Antibody substitutions against an ArsR family regulator

An aspartate in a surface loop, flanked by a phenylalanine and a methionine, sits at the center of this binding site, with arginines on either side. The target is an ArsR family transcriptional regulator from Actinomycetes, and the binder is an antibody Fv made of VH and VL chains. All structures and binding effects described here are computed predictions, not measurements.

Target sequence: MPDVDVFTALANPTRREVLRLLREDGPHPVNRLAGRFDMRRPSFSEHLRLLKDAGLVTERRDGRERVYSLRAEPLHELAGWLAPYESFWSARLGDLAALLEAEDD

Starting design: VH: QVQLVQSGAEVKKPGSSVKVSCKASGGTFTSSSLNWVRQAPGQGLEWMGGIYTDEGYANYAQKFQGRVTITADKSTSTAYMELSSLRSEDTAVYYCARPYRERIYRTRALDVWGQGTTVTVSS VL: QSVLTQPPSASGTPGQRVTISCSGSSSNIGTYMVNWYQQLPGTAPKLLIYDDKKRPSGVPDRFSGSKSGTSASLAISGLQSEDEADYYCAAFDNSLDGWVFGGGIKLTVL

Computed backbone of the complex, before any changes:
Amino acid sequence: MPDVDVFTALANPTRREVLRLLREDGPHPVNRLAGRFDMRRPSFSEHLRLLKDAGLVTERRDGRERVYSLRAEPLHELAGWLAPYESFWSARLGDLAALLEAEDD
Amino acid sequence: QVQLVQSGAEVKKPGSSVKVSCKASGGTFTSSSLNWVRQAPGQGLEWMGGIYTDEGYANYAQKFQGRVTITADKSTSTAYMELSSLRSEDTAVYYCARPYRERIYRTRALDVWGQGTTVTVSS
Amino acid sequence: QSVLTQPPSASGTPGQRVTISCSGSSSNIGTYMVNWYQQLPGTAPKLLIYDDKKRPSGVPDRFSGSKSGTSASLAISGLQSEDEADYYCAAFDNSLDGWVFGGGIKLTVL
Repeated sequence: MPDVDVFTALANPTRREVLRLLREDGPHPVNRLAGRFDMRRPSFSEHLRLLKDAGLVTERRDGRERVYSLRAEPLHELAGWLAPYESFWSARLGDLAALLEAEDD
Repeated sequence: QVQLVQSGAEVKKPGSSVKVSCKASGGTFTSSSLNWVRQAPGQGLEWMGGIYTDEGYANYAQKFQGRVTITADKSTSTAYMELSSLRSEDTAVYYCARPYRERIYRTRALDVWGQGTTVTVSS
Repeated sequence: QSVLTQPPSASGTPGQRVTISCSGSSSNIGTYMVNWYQQLPGTAPKLLIYDDKKRPSGVPDRFSGSKSGTSASLAISGLQSEDEADYYCAAFDNSLDGWVFGGGIKLTVL
């Protein structure tokens, strides 16, 4: 079991952005990932620790570099939590989707 | 719209100190760094140091360690750079700069720059 | 002496493509993202390229950035007279724990 639950790990916008970068741009050496955020290195390292403890990232040593990769499996718990609420907004999302399609070509 | 407005030009004697201010308008002063970059006449850009505004933690380029103090006042959204023991080679334009805070995607890149403050050190 | 190395000048004619280089080391360009600044005379620097190749809103797509290893390049296609300016590369440096800049390159449009 992860030491940190997925909801706690995702509560912070920096941690959500880390996951987006790993999803879109692939694995990162830690220094390159940290360099994308304007914060002190200890503060950033704590975010990575929380993501790792939640099982949302993995760390692999590659020479002198620590390389972080996305591990999306724990997000299945979030999807399961959201599922019972789907009916509350499916009609609203359909209305929004129809509006957005009118804007797209 | 985030803007950085700096204090006016200064003429100083060698050995004295100068304190330049940088006021942020447009609201998002916190949760980013504010950095000081200078440019001597006809020369390139030189980073002096920066401060992480949430924590008040300042970091300085080695060249200026011991002569520069960077502080921030969250209540007035203003950062300060004080350079002591001024020499003629400290004659330069001093800029404050910071990352743009209002985007979802954050970058370390310095997007917002102040207008610059000319400091002239002469006897 | 700037930590990042740029040639001191470059030139081109209107409509040409010009490439401006920047050379660093593993502690800066090899590890961190590269940013490019344009500085017109008497003005503050303007961010032109960030995170190696991304353009801020309002920067034309004729400006492009690239990076390979410890070197970076800024390309300007369709050169215009208003592109005459100084150009600086910049990156964070792990060893210095701070920003480093190139010495700047003066671009002249003939």

Numbering runs sequentially along each chain. In the starting design, VH Ser33 and Pro99 meet target Asp38, while VH Tyr52, Glu55 and Tyr57 surround target Arg40. VL Asp51 forms a salt bridge with target Arg36. Each candidate is made from and compared with the parent, the best design so far.

What does VH Thr107Leu do in CDR-H3? It is predicted to boost binding, and this candidate becomes the parent. Threonine only grazes target Arg36 and Asp38, whereas leucine rests against Arg36, probably using the nonpolar stretch of that side chain. Nearby, VH Ile104 gains contact with target Pro13, VH Tyr105 hydrogen-bonds to target Glu17, and VH Arg106 forms a backbone hydrogen bond with target Asp38.

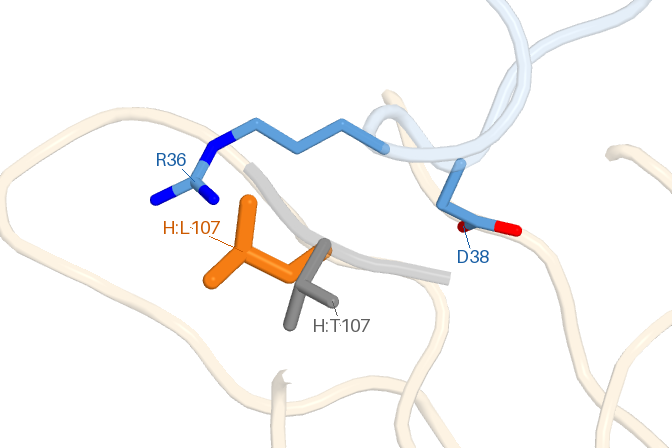
VH Thr107Leu is shown with the old side chain in gray, the new one in orange, and target Arg36 and Asp38 in blue. In every panel, a dashed line is a polar contact in that particular model; the description keeps to bonds found in a majority of the models.

How does VH Ser32Gly, in CDR-H1, fare? Predicted binding is about the same, so the parent stays. Both residues only brush target Asp38, which suggests that the serine hydroxyl contributes little.

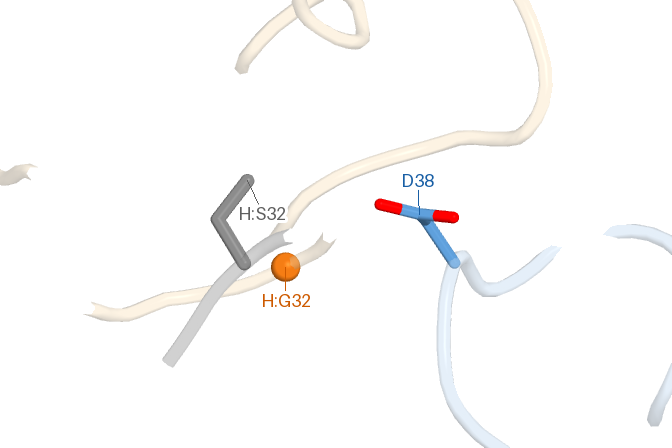
VH Ser32Gly is shown beside target Asp38.

What follows from VH Arg108Ala in CDR-H3? The candidate is predicted to bind more weakly and is set aside. Arginine lies against target Gly35 and Phe37, pairs its backbone with that of Arg36, and hydrogen-bonds to the backbone of Phe37 and Met39. Alanine has neither the reach nor the side-chain donors, a likely cause, although this candidate cannot be placed reliably on the target.

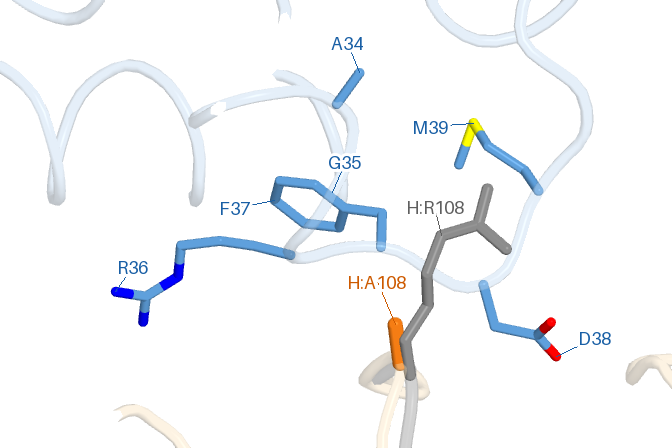
VH Arg108Ala appears with target Ala34 through Met39.

Does VL Thr31Ile, in CDR-L1, alter binding? The prediction is essentially unchanged, and threonine stays. It sits against target Asn31, while isoleucine only skims Asn31 and Arg32, so close contact here seems to matter little.

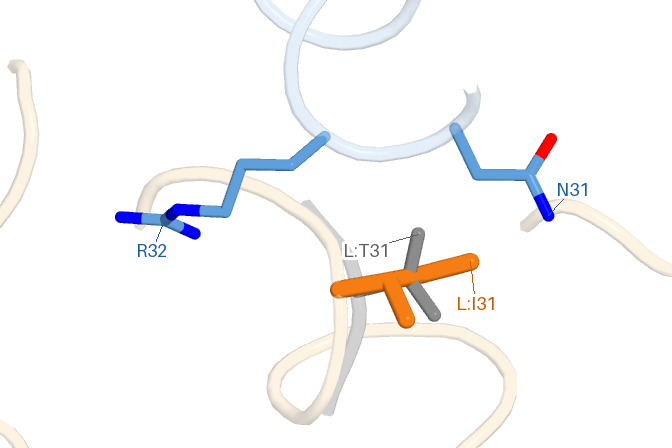
VL Thr31Ile is shown with target Asn31 and Arg32.

What is the effect of VH Leu107Glu? It is predicted to diminish binding sharply, so leucine is kept. The parent's leucine leans on target Arg36, and one might expect glutamate to pair with that arginine, but no dependable bound arrangement emerges. Losing nonpolar contact and bringing a negative charge near target Asp38 are plausible costs.

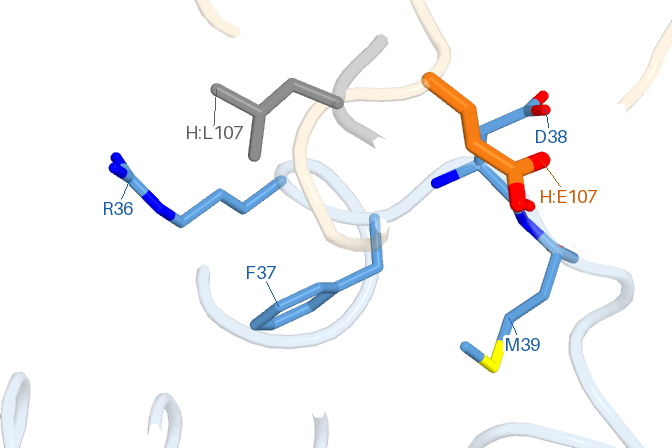
VH Leu107Glu is overlaid on the parent's pose, with target Arg36 through Met39.

What happens when VH Ser32Gly and VH Tyr105Val come together? The candidate is predicted to bind more tightly, and both substitutions carry forward. VH position 32 still hardly reaches target Asp38. In CDR-H3, valine gives up tyrosine's hydrogen bond to target Glu17, keeps contact with Glu17 and Phe37, and adds Pro13. VH Glu102 also comes near the like charge of target Glu17. Since Ser32Gly alone is neutral, the gain probably comes from the compact valine fitting this partly nonpolar patch.

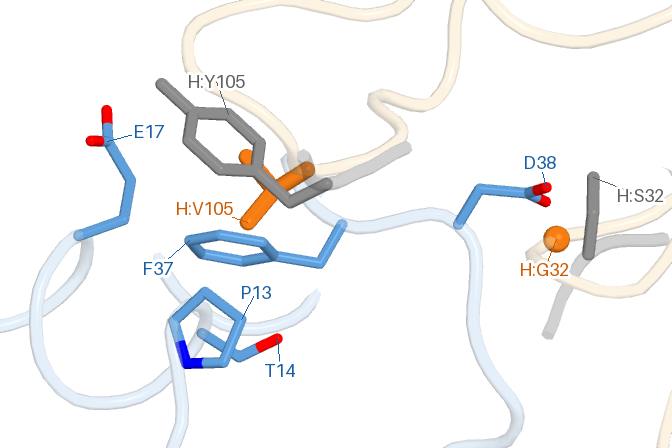
VH Tyr105Val and Ser32Gly appear with target Pro13, Thr14, Glu17, Phe37 and Asp38.

How does VH Tyr52Asn, in CDR-H2, compare? It is predicted to diminish binding, and tyrosine remains. The ring spans target Asp38, Met39 and Arg40, while asparagine only grazes Asp38. VH Glu55 gains contact with target Met39 and the Arg40 backbone, but VH Arg108 stops packing against target Asp38, as does VL Thr31 against target Asn31. The broad aromatic surface appears hard to make up for.

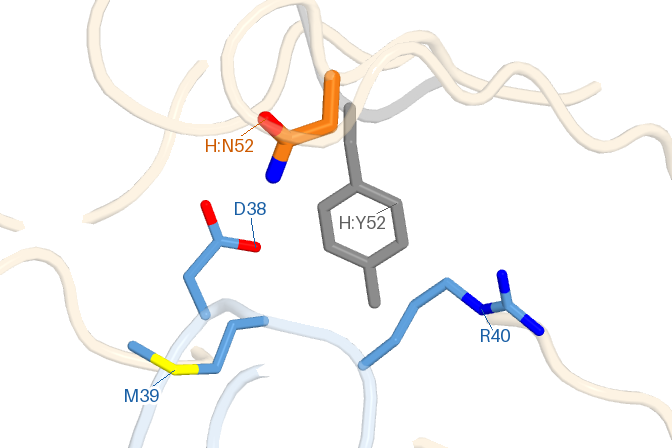
VH Tyr52Asn is shown with target Asp38, Met39 and Arg40.

What does VH Arg108Tyr bring? This candidate is predicted to bind far more weakly and is dropped. Arginine contacts target Gly35 and Asp38 and bonds to the backbone of Arg36, Phe37 and Met39. The tyrosine candidate's placement is uncertain, but the result suggests that bulk cannot replace arginine's flexible reach and hydrogen-bond donors.

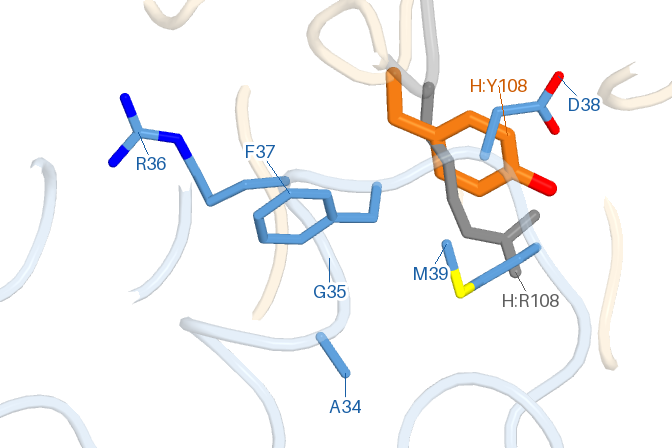
VH Arg108Tyr appears with target Ala34 through Met39.

Where does VH Ser33Tyr, in CDR-H1, lead? It is predicted to diminish binding greatly, so serine stays. Serine hydrogen-bonds to target Asp38 through both backbone and side chain. The tyrosine complex cannot be modelled with confidence, but a large ring probably crowds a spot where a short hydroxyl neatly meets the carboxylate.

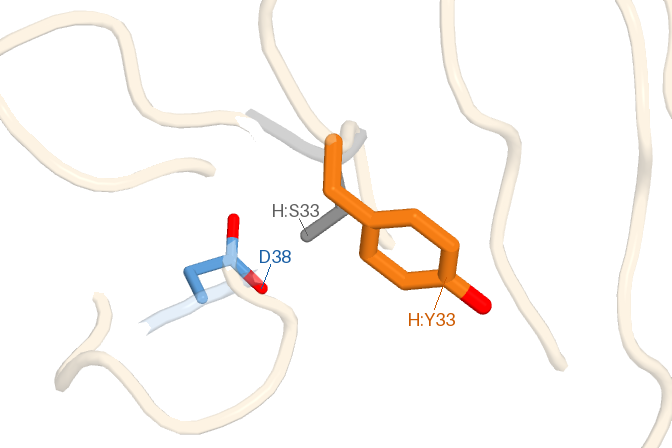
VH Ser33Tyr is overlaid on the parent's pose beside target Asp38.

What about VH Gly32Lys, next door? The candidate is predicted to bind more weakly, and glycine is retained. Lysine, like glycine and serine, scarcely meets target Asp38, so its own contacts do not explain the result. VH Arg108 loses its packing against that aspartate, hinting at an indirect cost.

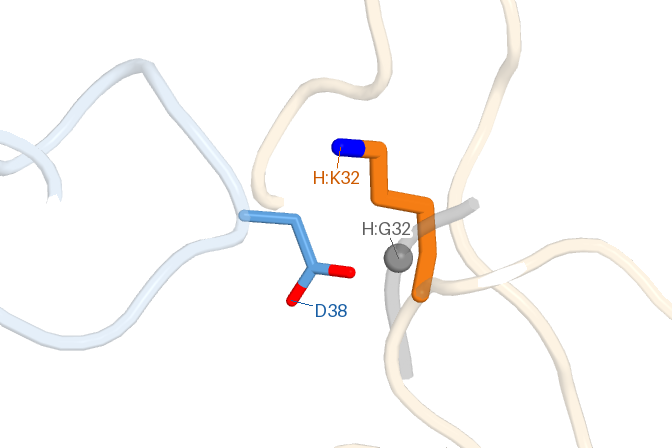
VH Gly32Lys is shown beside target Asp38.

How does binding respond to VH Arg103Gly in CDR-H3? It is predicted to hold roughly steady, and the parent is unchanged. Arginine forms a salt bridge with target Glu17 but also lies against the positively charged target Arg20, while glycine makes no lasting contact. The lost attraction and the relieved repulsion may cancel.

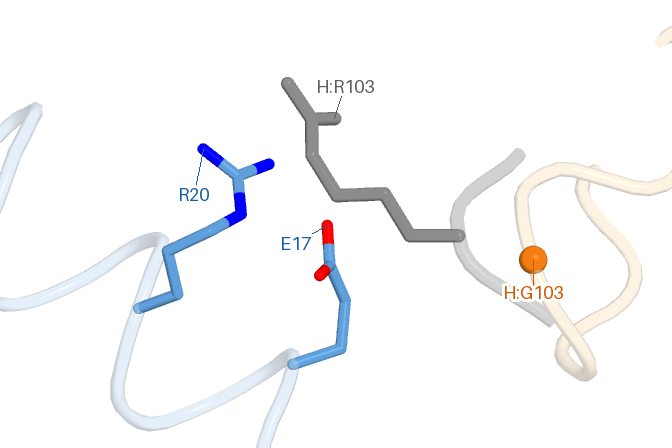
VH Arg103Gly appears with target Glu17 and Arg20.

What comes of VL Tyr32Pro in CDR-L1? It is predicted to boost binding, giving a new parent. Both residues rest on target Gly35, and VH Leu107 gains contact with target Phe37. Proline may steady the binder's loop in a suitable shape, though its own contacts offer no clear explanation.

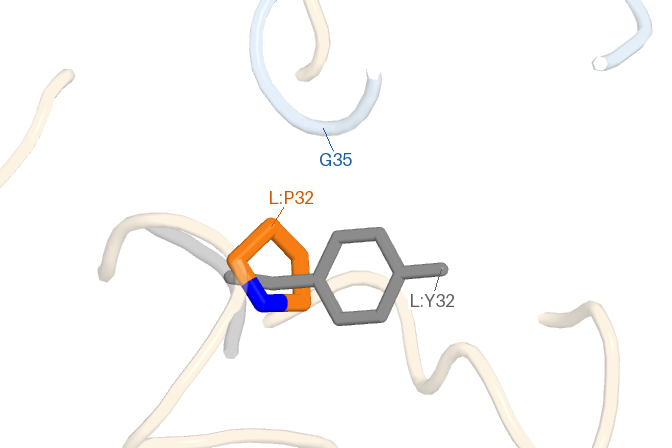
VL Tyr32Pro is shown beside target Gly35.

How does VH Arg108Ala fare in this parent? The candidate is predicted to bind far more weakly and is not kept. Here arginine lies along target Gly35 through Asp38, bonds to the backbone of Phe37 and Met39, and forms a salt bridge with Asp38. Alanine keeps only the backbone hydrogen bond with target Arg36, which needs no particular side chain. VH Leu107 also loses contact with target Phe37.

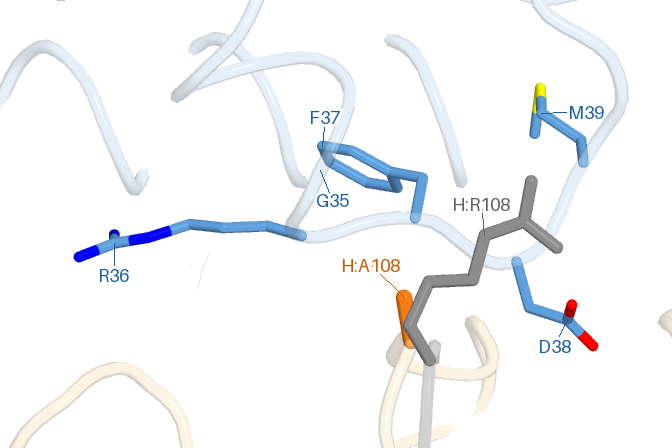
VH Arg108Ala appears with target Gly35 through Met39.

What if VH Val105Ile accompanies VH Arg108Ala? The pair is predicted to diminish binding severely, and neither carries forward. Isoleucine keeps valine's contacts with target Pro13, Glu17 and Phe37 but loses Thr14, and alanine again holds only the target Arg36 backbone. The salt bridge from VH Arg103 to target Glu17 disappears, while VL Thr31 and Asn94 gain hydrogen bonds to target Arg32 and Arg41, respectively. Arg108Ala alone gives a large predicted loss, so isoleucine's own effect remains unclear.

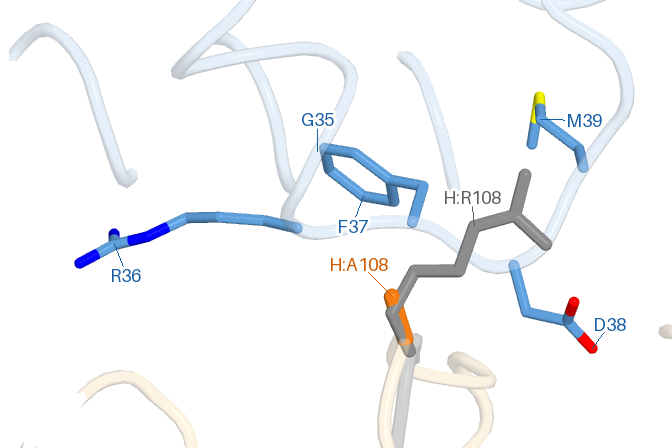
VH Arg108Ala is shown with target Gly35, Arg36, Phe37, Asp38 and Met39.

What does VH Pro99Arg do in CDR-H3? The candidate is predicted to bind much more weakly, so proline stays. Proline sits against target Asp38, whereas arginine hardly touches it despite the complementary charge. VH Tyr52 loses contact with that aspartate, and VH Arg103 loses its salt bridge to target Glu17. New hydrogen bonds to the backbone of target Gly35 and Asn31 apparently fail to compensate, perhaps because proline also shapes the binder's loop.

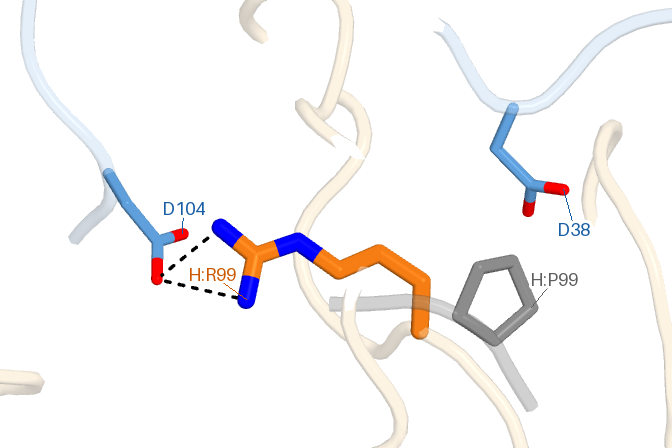
VH Pro99Arg appears with target Asp38 and Asp104.

How does VH Ile104Gly, in CDR-H3, compare? It is predicted to boost binding and is adopted. Isoleucine lies against target Pro13, which glycine only brushes, and VH Leu107 loses contact with target Phe37, so packing does not explain the gain. VH Glu102 is no longer close to target Glu17, suggesting that a more flexible loop eases the repulsion between them.

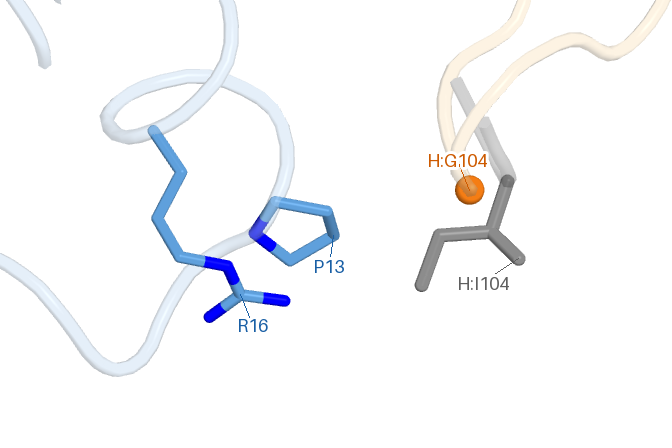
VH Ile104Gly is shown with target Pro13 and Arg16.

This candidate is the best of the series. It carries VH Ser32Gly, Ile104Gly, Tyr105Val and Thr107Leu together with VL Tyr32Pro. Its interface is modelled confidently, and it is predicted to bind far more tightly than the starting design.

Final design: VH: QVQLVQSGAEVKKPGSSVKVSCKASGGTFTSGSLNWVRQAPGQGLEWMGGIYTDEGYANYAQKFQGRVTITADKSTSTAYMELSSLRSEDTAVYYCARPYRERGVRLRALDVWGQGTTVTVSS VL: QSVLTQPPSASGTPGQRVTISCSGSSSNIGTPMVNWYQQLPGTAPKLLIYDDKKRPSGVPDRFSGSKSGTSASLAISGLQSEDEADYYCAAFDNSLDGWVFGGGIKLTVL

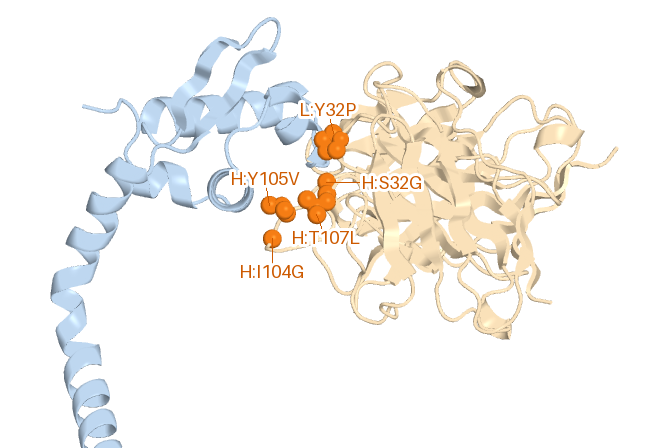
The whole final complex shows the target in pale blue, the binder in pale orange, and side chains that differ from the start as orange spheres.

The predictions favor a binder that closely fits the target loop from Phe37 to Arg40. That means arginine at VH 108 to engage the loop's backbone and Asp38, a small hydrogen-bonding serine at VH 33, proline at VH 99 and a broad aromatic ring at VH 52. The modelled salt bridges from VH Glu55 to target Arg40 and from VL Asp51 to target Arg36 are present in both the starting and final designs, though no candidate tests them.

Around this core, the predictions favor a compact nonpolar residue at VH 105, glycine at VH 104 and proline at VL 32. Leucine is preferred at VH 107, although its direct contacts fade in the final model. They disfavor replacing VH Arg108, adding bulk at VH 33, shrinking VH Tyr52, and placing lysine at VH 32, arginine at VH 99 or glutamate at VH 107, even with an opposite charge nearby on the target.